User: The target is a (2Fe-2S) ferredoxin domain-containing protein from unclassified Acidobacteriota, possibly just one domain of it.

Target sequence: MPRVFRKQVLVCTSEGEGKCASKGSLEVFQKFRDEVKARNLADIIVTKLGCTGQHPTGPTVVIHPDGLWYQRVTPDVVVEIIEQHLVGGKPVERLINPEMKVTG

Starting minibinder: DLRRIERLERRADRLLERFFGPSARSKRERRRIINQLRRIFRELNRAMNRVRRKAGMPVMNIIYDEDDDDEEFADHFFALVQNARRLRAAAQ

A model of the two together, with the target as the first chain:
């Protein structure tokens, strides 16, 4: 059976000086994966995302299908995003990047 | 580009159905399907980003993690196909 995911968490892991990887996004990616697995959230997939051009506000996390772009995401806010937004349906407003439009 | 995305989606859907269906029982056959999906993954990503650039949307380069097993890769492919359908609907 084809799998249909309710949410996709796209974590920017671009490497290089000043890019998301140098700001700890790989740890963010791993934290998301670990916490989603620990909660048995089989309808959520965590995916690596390449360069987005939003490096100054990194680590960047994009949520599909919402089209929300989170900025300055660190490992310490991962659980908050999962529980409040991905499970609870309420975006974490303080982390939303105001300069990014909702995209598909 | 939209017709190319649609064709790639259909090819991917058939391969994914085979991968999770009864015909893909051996490791060799599953590997063969994954290799074809890897090629389609690249082509689909590029075609989708061409559409995004023309529409003034941010480029989204989805990365397959080489450490994922074949079934995890297939799951990321399901997500890519979902996104492709969403993008085509928005572009029409």
């Amino acid at each position: 059976m084809p799998r249909v995911f309710r949410k996709q968490v796209l974590v920017c892991t671009s490497e290089g000086e000043g890019k998301c990887a140098s700001k700890g996004s790989l740890e963010v990616f791993q934290k998301f994966r670990d916490e989603v697995k620990a909660r048995n959230l089989a309808d959520i997939i965590v995916t690596k995302l390449g360069c987005t051009g939003q490096h100054p506000t990194g680590p960047t996390v994009v949520i599909h299908p919402d089209g929300l772009w989170y900025q300055r995401v660190t490992p310490d806010v991962v659980v908050e995003i999962i529980e409040q937004h991905l499970v609870g349906g309420k975006p974490v407003e303080r982390l939303i990047n105001p300069e990014m439009k909702v995209t598909g | 580009d939209l017709r190319r995305i649609e064709r790639l989606e259909r090819r991917a859907d058939r391969l994914l159905e085979r991968f999770f269906g009864p015909s893909a029982r051996s490791k060799r056959e599953r590997r063969r399907i994954i290799n074809q999906l890897r090629r389609i993954f690249r082509e689909l990503n590029r075609a989708m980003n061409r559409v995004r650039r023309k529409a003034g949307m941010p480029v989204m380069n989805i990365i397959y993690d080489e450490d994922d097993d074949d079934e995890e890769f297939a799951d990321h492919f399901f997500a890519l196909v979902q996104n492709a359908r969403r993008l085509r609907a928005a572009a029409q």

Expert: All structures and binding outcomes here are computed predictions, not laboratory measurements.

User: The first round makes Met57→Phe/Asp75→Tyr/Asn83→Gln in the binder. On the target, Met57 grazes Thr103 and Gly104, Asp75 lies against Phe5 and salt-bridges Arg3, and Asn83 hydrogen-bonds to Gln8. What happens?

Expert: The variant ranks lower, so the starting design remains the current lead. Phe57 rests on target Thr103, and Gln83 keeps Gln8 while adding His64. Tyr75 still touches Arg3 and Phe5, but losing the charge pair may be the cost.

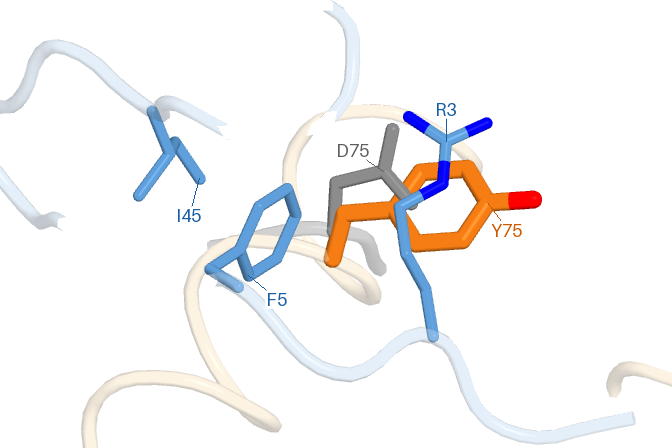
Asp75→Tyr near target Arg3, Phe5 and Ile45, with old side chains gray, new ones orange and target residues blue. Throughout, dashed lines are the polar contacts of just the one model drawn; some don't hold up in repeat predictions, and the text doesn't count them.

User: What about Lys27→Pro/Ile62→Val/Asn83→Met? Lys27 has no lasting target contact, loop residue Ile62 brushes the target's Leu10 and Thr47 to Leu49, and Asn83 bonds to Gln8.

Expert: This is predicted to strengthen binding and becomes the current lead. Pro27 and Val62 add no contacts, but Met83 meets target His64. Binder Ala79 gains Phe5 and Ile45, while Met60 loosens from Leu49 and Val62 of the target. Better nonpolar packing along helix 3 may explain it.

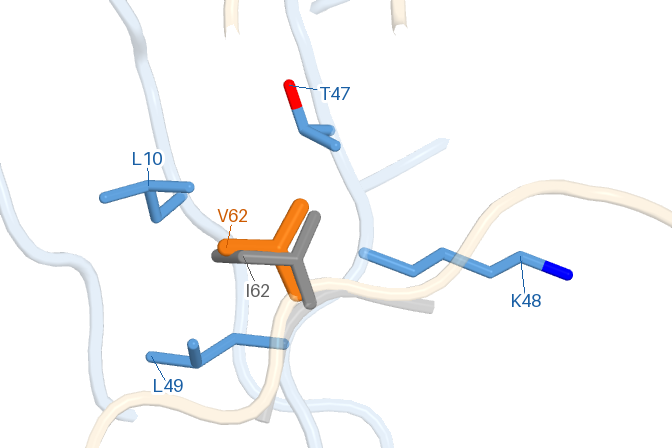
Ile62→Val beside target Leu10, Thr47, Lys48 and Leu49.

User: Next is Met57→Asn/Val62→Thr. Met57 now has no regular partner, and Val62 skims the same target strands.

Expert: The pair ranks lower and is dropped. Asn57 stays free, Thr62 presses on target Thr47, and binder Met60 and Met83 gain Leu49 and Leu10. Those additions don't explain the decline.

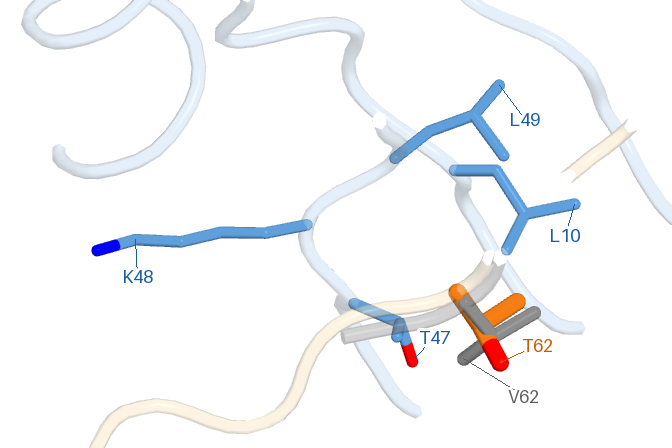
Val62→Thr beside target Leu10, Thr47, Lys48 and Leu49.

User: And Met60→Gln/Asp65→Gln/Asp75→Tyr? Met60 lightly touches the target's Leu10, Leu49, Val62 and His64; the aspartates pair with its Lys48 and Arg3.

Expert: Predicted binding weakens sharply, and the pose shifts. Gln60 loses contact, while Gln65 and Tyr75 reach their old basic partners without salt bridges. Removing two charge pairs and a nonpolar side chain together is probably too much.

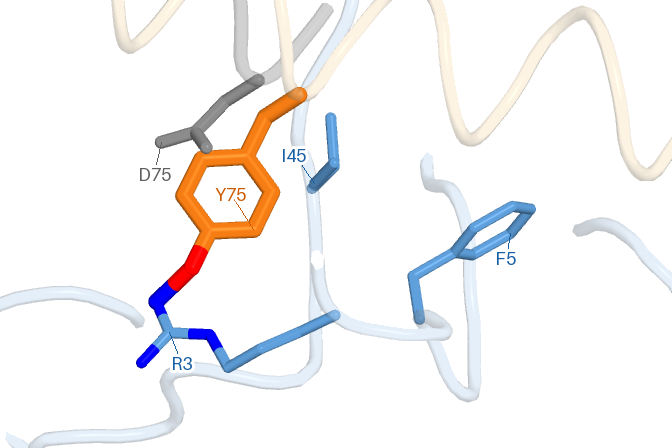
Asp75→Tyr near target Arg3, Phe5 and Ile45.

User: How about Pro58→Asn/His76→Phe/Arg86→Gln? Pro58 sits on target Trp69, Met100 and Val102, His76 on Ile45 and Thr47, and Arg86 on His64 and Pro65.

Expert: It ranks far lower, with no reliable placement from which to read contacts. Three separate contact sites change at once, so none can be singled out.

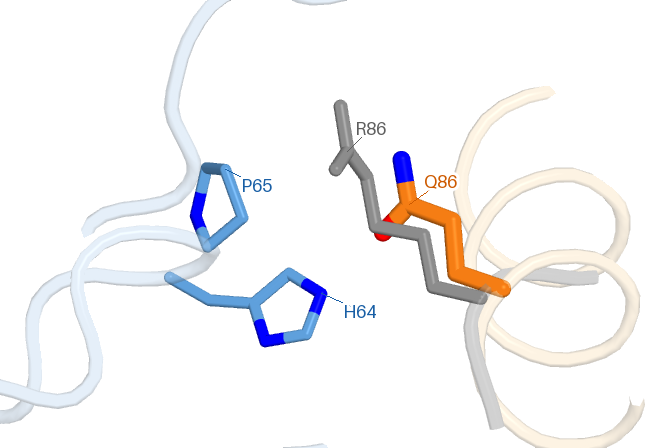
Arg86→Gln, overlaid on the earlier pose, near target His64 and Pro65.

User: Consider Asp65→Gly/Met83→Gln/Arg86→Lys. Asp65 pairs with target Lys48, Met83 touches His64, and Arg86 covers His64 and Pro65.

Expert: This is predicted to weaken binding greatly. Gln83 retains target His64 and Lys86 hydrogen-bonds to Pro65's backbone, but Gly65 touches nothing, and binder Gln82 lets go of Val4 and Phe5. The missing salt bridge and a floppier loop may both contribute.

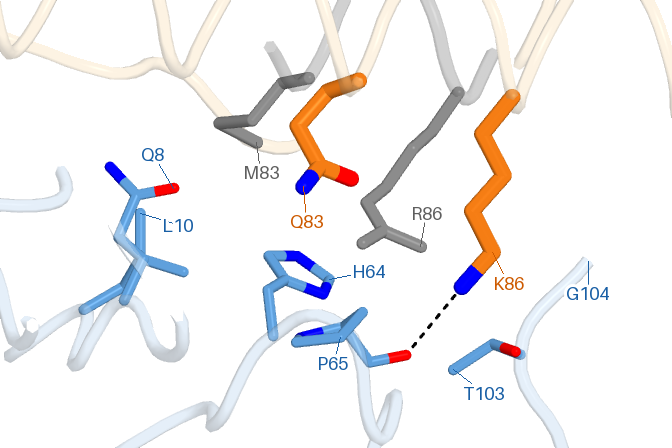
Arg86→Lys/Met83→Gln among target Gln8, Leu10, His64, Pro65, Thr103 and Gly104.

User: Then comes Glu17→Phe/Lys54→Arg/Arg86→His. Only Arg86 steadily touches the target, at His64 and Pro65.

Expert: The design ranks higher and becomes the current lead. His86 keeps both partners, Phe17 and Arg54 have none, and binder Met83 gains target Leu10. A compact ring at 86 might let helix 3 settle closer, though no substitution is isolated.

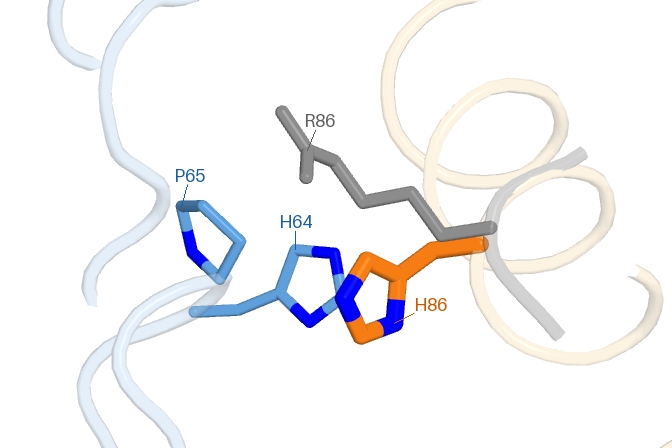
Arg86→His near target His64 and Pro65.

User: What of Ile63→Trp/Met83→Asn/His86→Gln? Ile63 lies along target Lys48, Leu49 and Gly50, with a backbone hydrogen bond to Lys48. Met83 touches Leu10 and His64, and His86 touches His64 and Pro65.

Expert: It falls far below the current lead. Trp63 keeps the backbone bond but loses target Gly50, Asn83 trades its packing for a bond to Gln8, and Gln86 only grazes Pro65. Thinner packing at both sites is the likely cause.

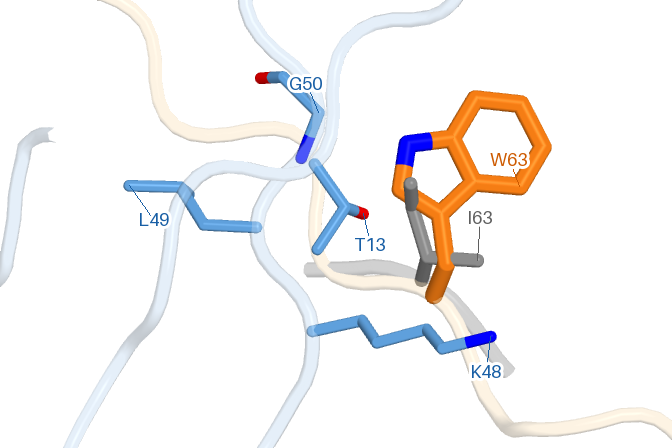
Ile63→Trp near target Thr13, Lys48, Leu49 and Gly50.

User: And Phe20→Trp/Phe78→Ser? Phe20, in helix 1, has no stable partner; Phe78, in helix 3, leans on target Pro2 and Arg3.

Expert: Together they are predicted to strengthen binding, giving a new current lead. Trp20 covers target Met1 and Pro2, binder Phe17 now reaches Pro2, and Ser78 makes only glancing contact. Shrinking 78 may leave room for helix 1's rings to meet the target's N-terminus.

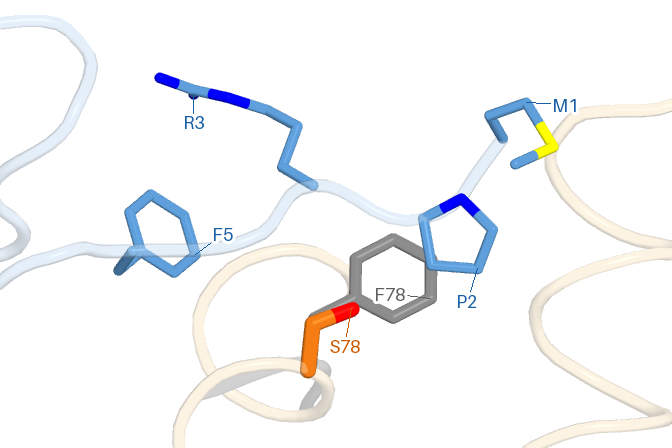
Phe78→Ser near target Met1, Pro2, Arg3 and Phe5.

User: Next, Glu29→Ala/Met60→Leu. Glu29 has no steady partner, and Met60 now rests on target Leu49 and Trp69.

Expert: The ranking is essentially unchanged, and the current lead stays. Ala29 remains free and Leu60 keeps both partners, suggesting that either nonpolar side chain suits this patch.

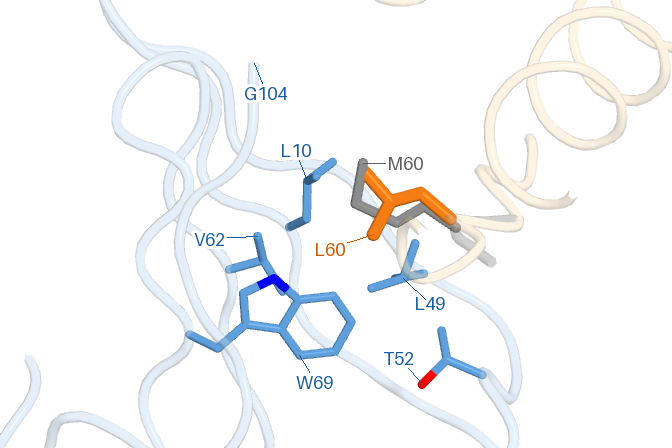
Met60→Leu among target Leu10, Leu49, Thr52, Val62, Trp69 and Gly104.

User: What about Val62→Thr/Ala79→Val? Val62 brushes the target strands around Thr47, and Ala79 touches Phe5.

Expert: Binding is predicted to weaken markedly. Thr62 again meets target Thr47, while Val79 touches Phe5, Gln8 and Ile45. Valine may crowd a tight space, although Thr62 also appeared in an earlier decline.

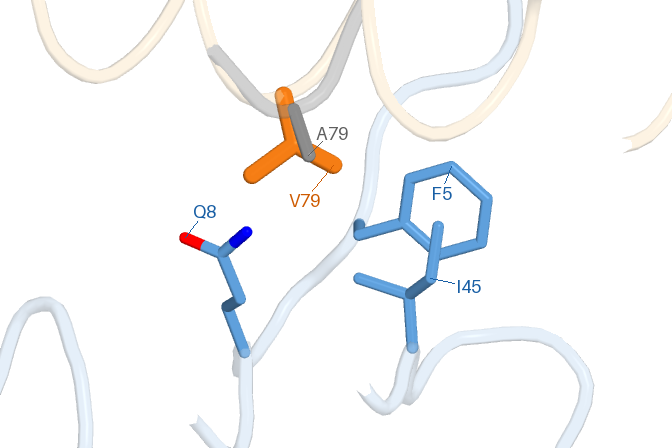
Ala79→Val near target Phe5, Gln8 and Ile45.

User: How does Met60→Arg/Ile63→Tyr/Asp75→Trp fare? Met60 contacts target Leu49 and Trp69, Ile63 runs along Lys48 to Gly50, and Asp75 contacts Arg3 and Phe5.

Expert: It ranks much lower and yields no trustworthy pose. A charge on a hydrophobic patch, extra bulk along the strand and a lost salt bridge could each be responsible.

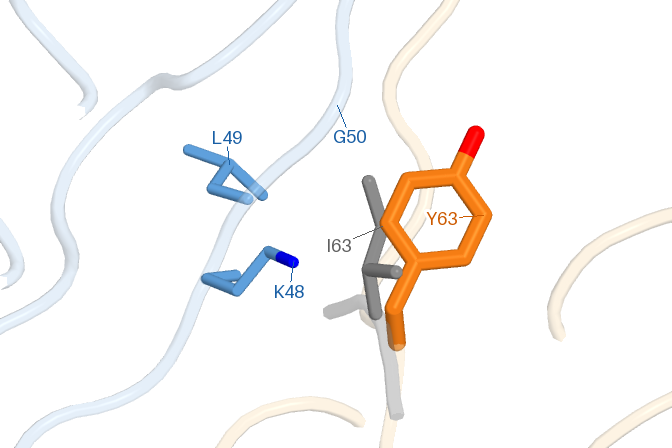
Ile63→Tyr beside target Lys48, Leu49 and Gly50.

User: Take Val62→Ile/Ala79→Met/Gln82→Arg. Val62 skims the target strands, Ala79 touches Phe5, and Gln82 lies on Val4 and Phe5, hydrogen-bonding to Phe5's backbone.

Expert: The result is a steep drop in rank. Ile62 changes little and Met79 adds target Gln8, but Arg82 keeps only Val4, and binder Asp75 packs less against Arg3. Larger side chains may push helix 3 off this segment.

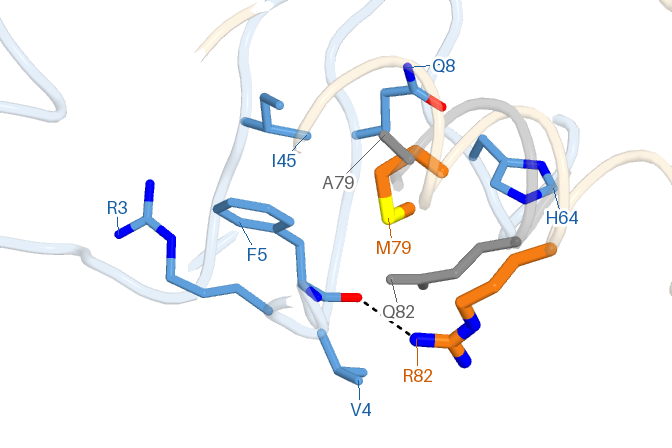
Ala79→Met/Gln82→Arg among target Arg3, Val4, Phe5, Gln8, Ile45 and His64.

User: And Val59→Thr/Asp65→Gln/Gln82→Leu? Val59 grazes target Thr52 and Trp69, Asp65 now bridges both Arg33 and Lys48, and Gln82 holds Val4 and Phe5.

Expert: Predicted binding is much weaker. Thr59 loses contact, Gln65 merely rests on target Lys48, and Leu82 keeps Phe5 without the hydrogen bond. Losing these polar links probably outweighs a new bond from binder His86 to His64.

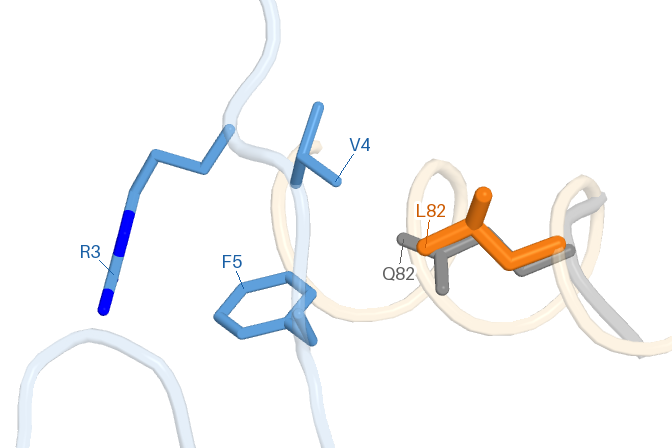
Gln82→Leu near target Arg3, Val4 and Phe5.

User: What follows from Trp20→Met/Asp75→Trp/His86→Gln? Trp20 covers target Met1 and Pro2, Asp75 pairs with Arg3, and His86 now touches His64 and Gly104.

Expert: This ranks far lower despite many new contacts. Met20 keeps its partners, Trp75 bonds to the target backbone at Arg3 and Val4 and reaches Ile44 and Ile45, and Gln86 bonds to His64 and Pro65. Salt bridges vanish at Arg3 and between binder Glu72 and Arg33, which may matter more.

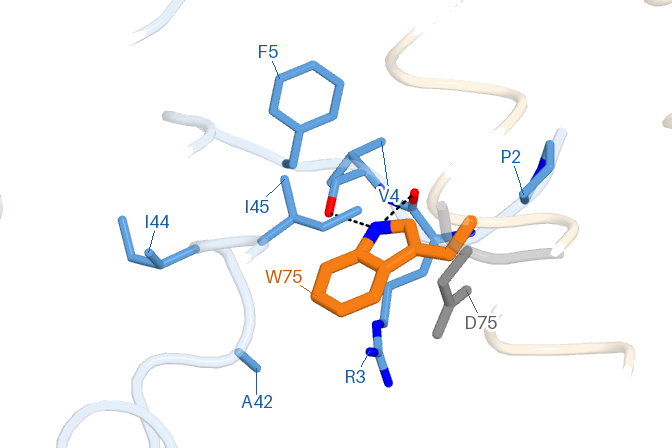
Asp75→Trp among target Pro2 to Phe5, Ala42, Ile44 and Ile45.

User: What about Met60→Arg/Asp75→Asn? Met60 sits on target Leu49 and Trp69, and Asp75 on Arg3 and Phe5.

Expert: Binding is predicted to weaken severely, with no dependable pose. Asparagine keeps aspartate's size without its charge, but Arg60 accompanied an earlier loss of pose too, so either could be responsible.

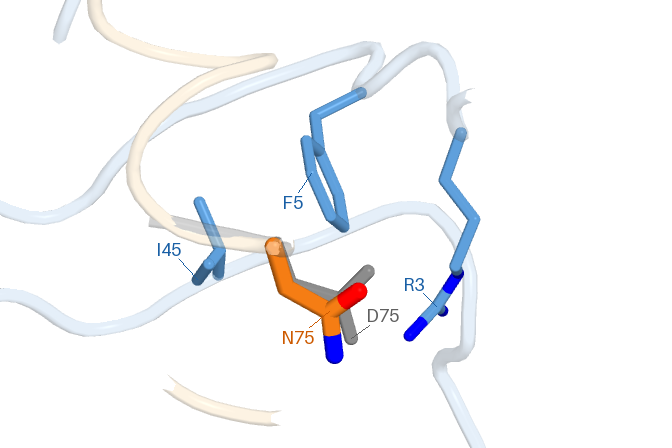
Asp75→Asn, overlaid on the earlier pose, near target Arg3, Phe5 and Ile45.

User: Which design is best overall?

Expert: The current lead, carrying Glu17→Phe/Phe20→Trp/Lys27→Pro/Lys54→Arg/Ile62→Val/Phe78→Ser/Asn83→Met/Arg86→His, ranks far above the start and has a confidently predicted interface.

Final sequence: DLRRIERLERRADRLLFRFWGPSARSPRERRRIINQLRRIFRELNRAMNRVRRRAGMPVMNVIYDEDDDDEEFADHFSALVQMARHLRAAAQ

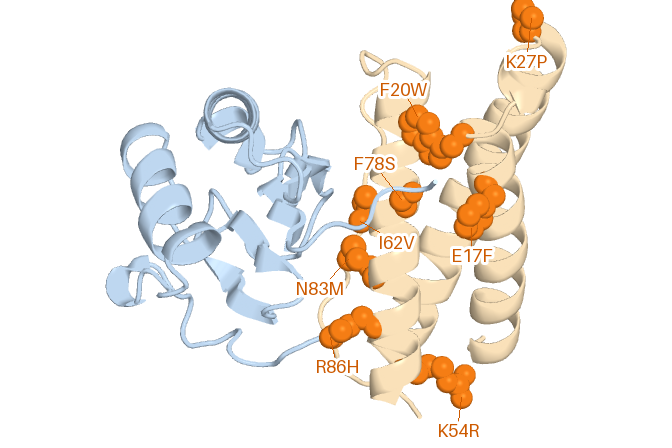
The final complex, target pale blue and binder pale orange, with changed side chains as orange spheres.

User: What does this target want from a binder?

Expert: The predictions favor acidic binder residues facing its basic ones: Asp75 at Arg3, Asp65 at Lys48 and Arg33, and Asp68 and Glu72 at Arg33. They favor a loop whose Asn61 and Ile63 pair backbones with target Gly50 and Lys48, with Pro58 and methionine or leucine at 60 against Trp69.

On helix 3, the preferred set is His76 at target Thr47, a small Ala79 at Phe5, Gln82 bonding to Phe5's backbone, Met83 at Leu10 and His64, and His86 at His64. Aromatics at 17 and 20, alongside a small residue at 78, cover target Met1 and Pro2.

The predictions disfavor neutralizing binder Asp65 or Asp75, polar residues at 60 or 62, bulk at 63 or 79, and replacing Gln82, even when new contacts appear. Substitutions always came in groups, so each preference is an inference.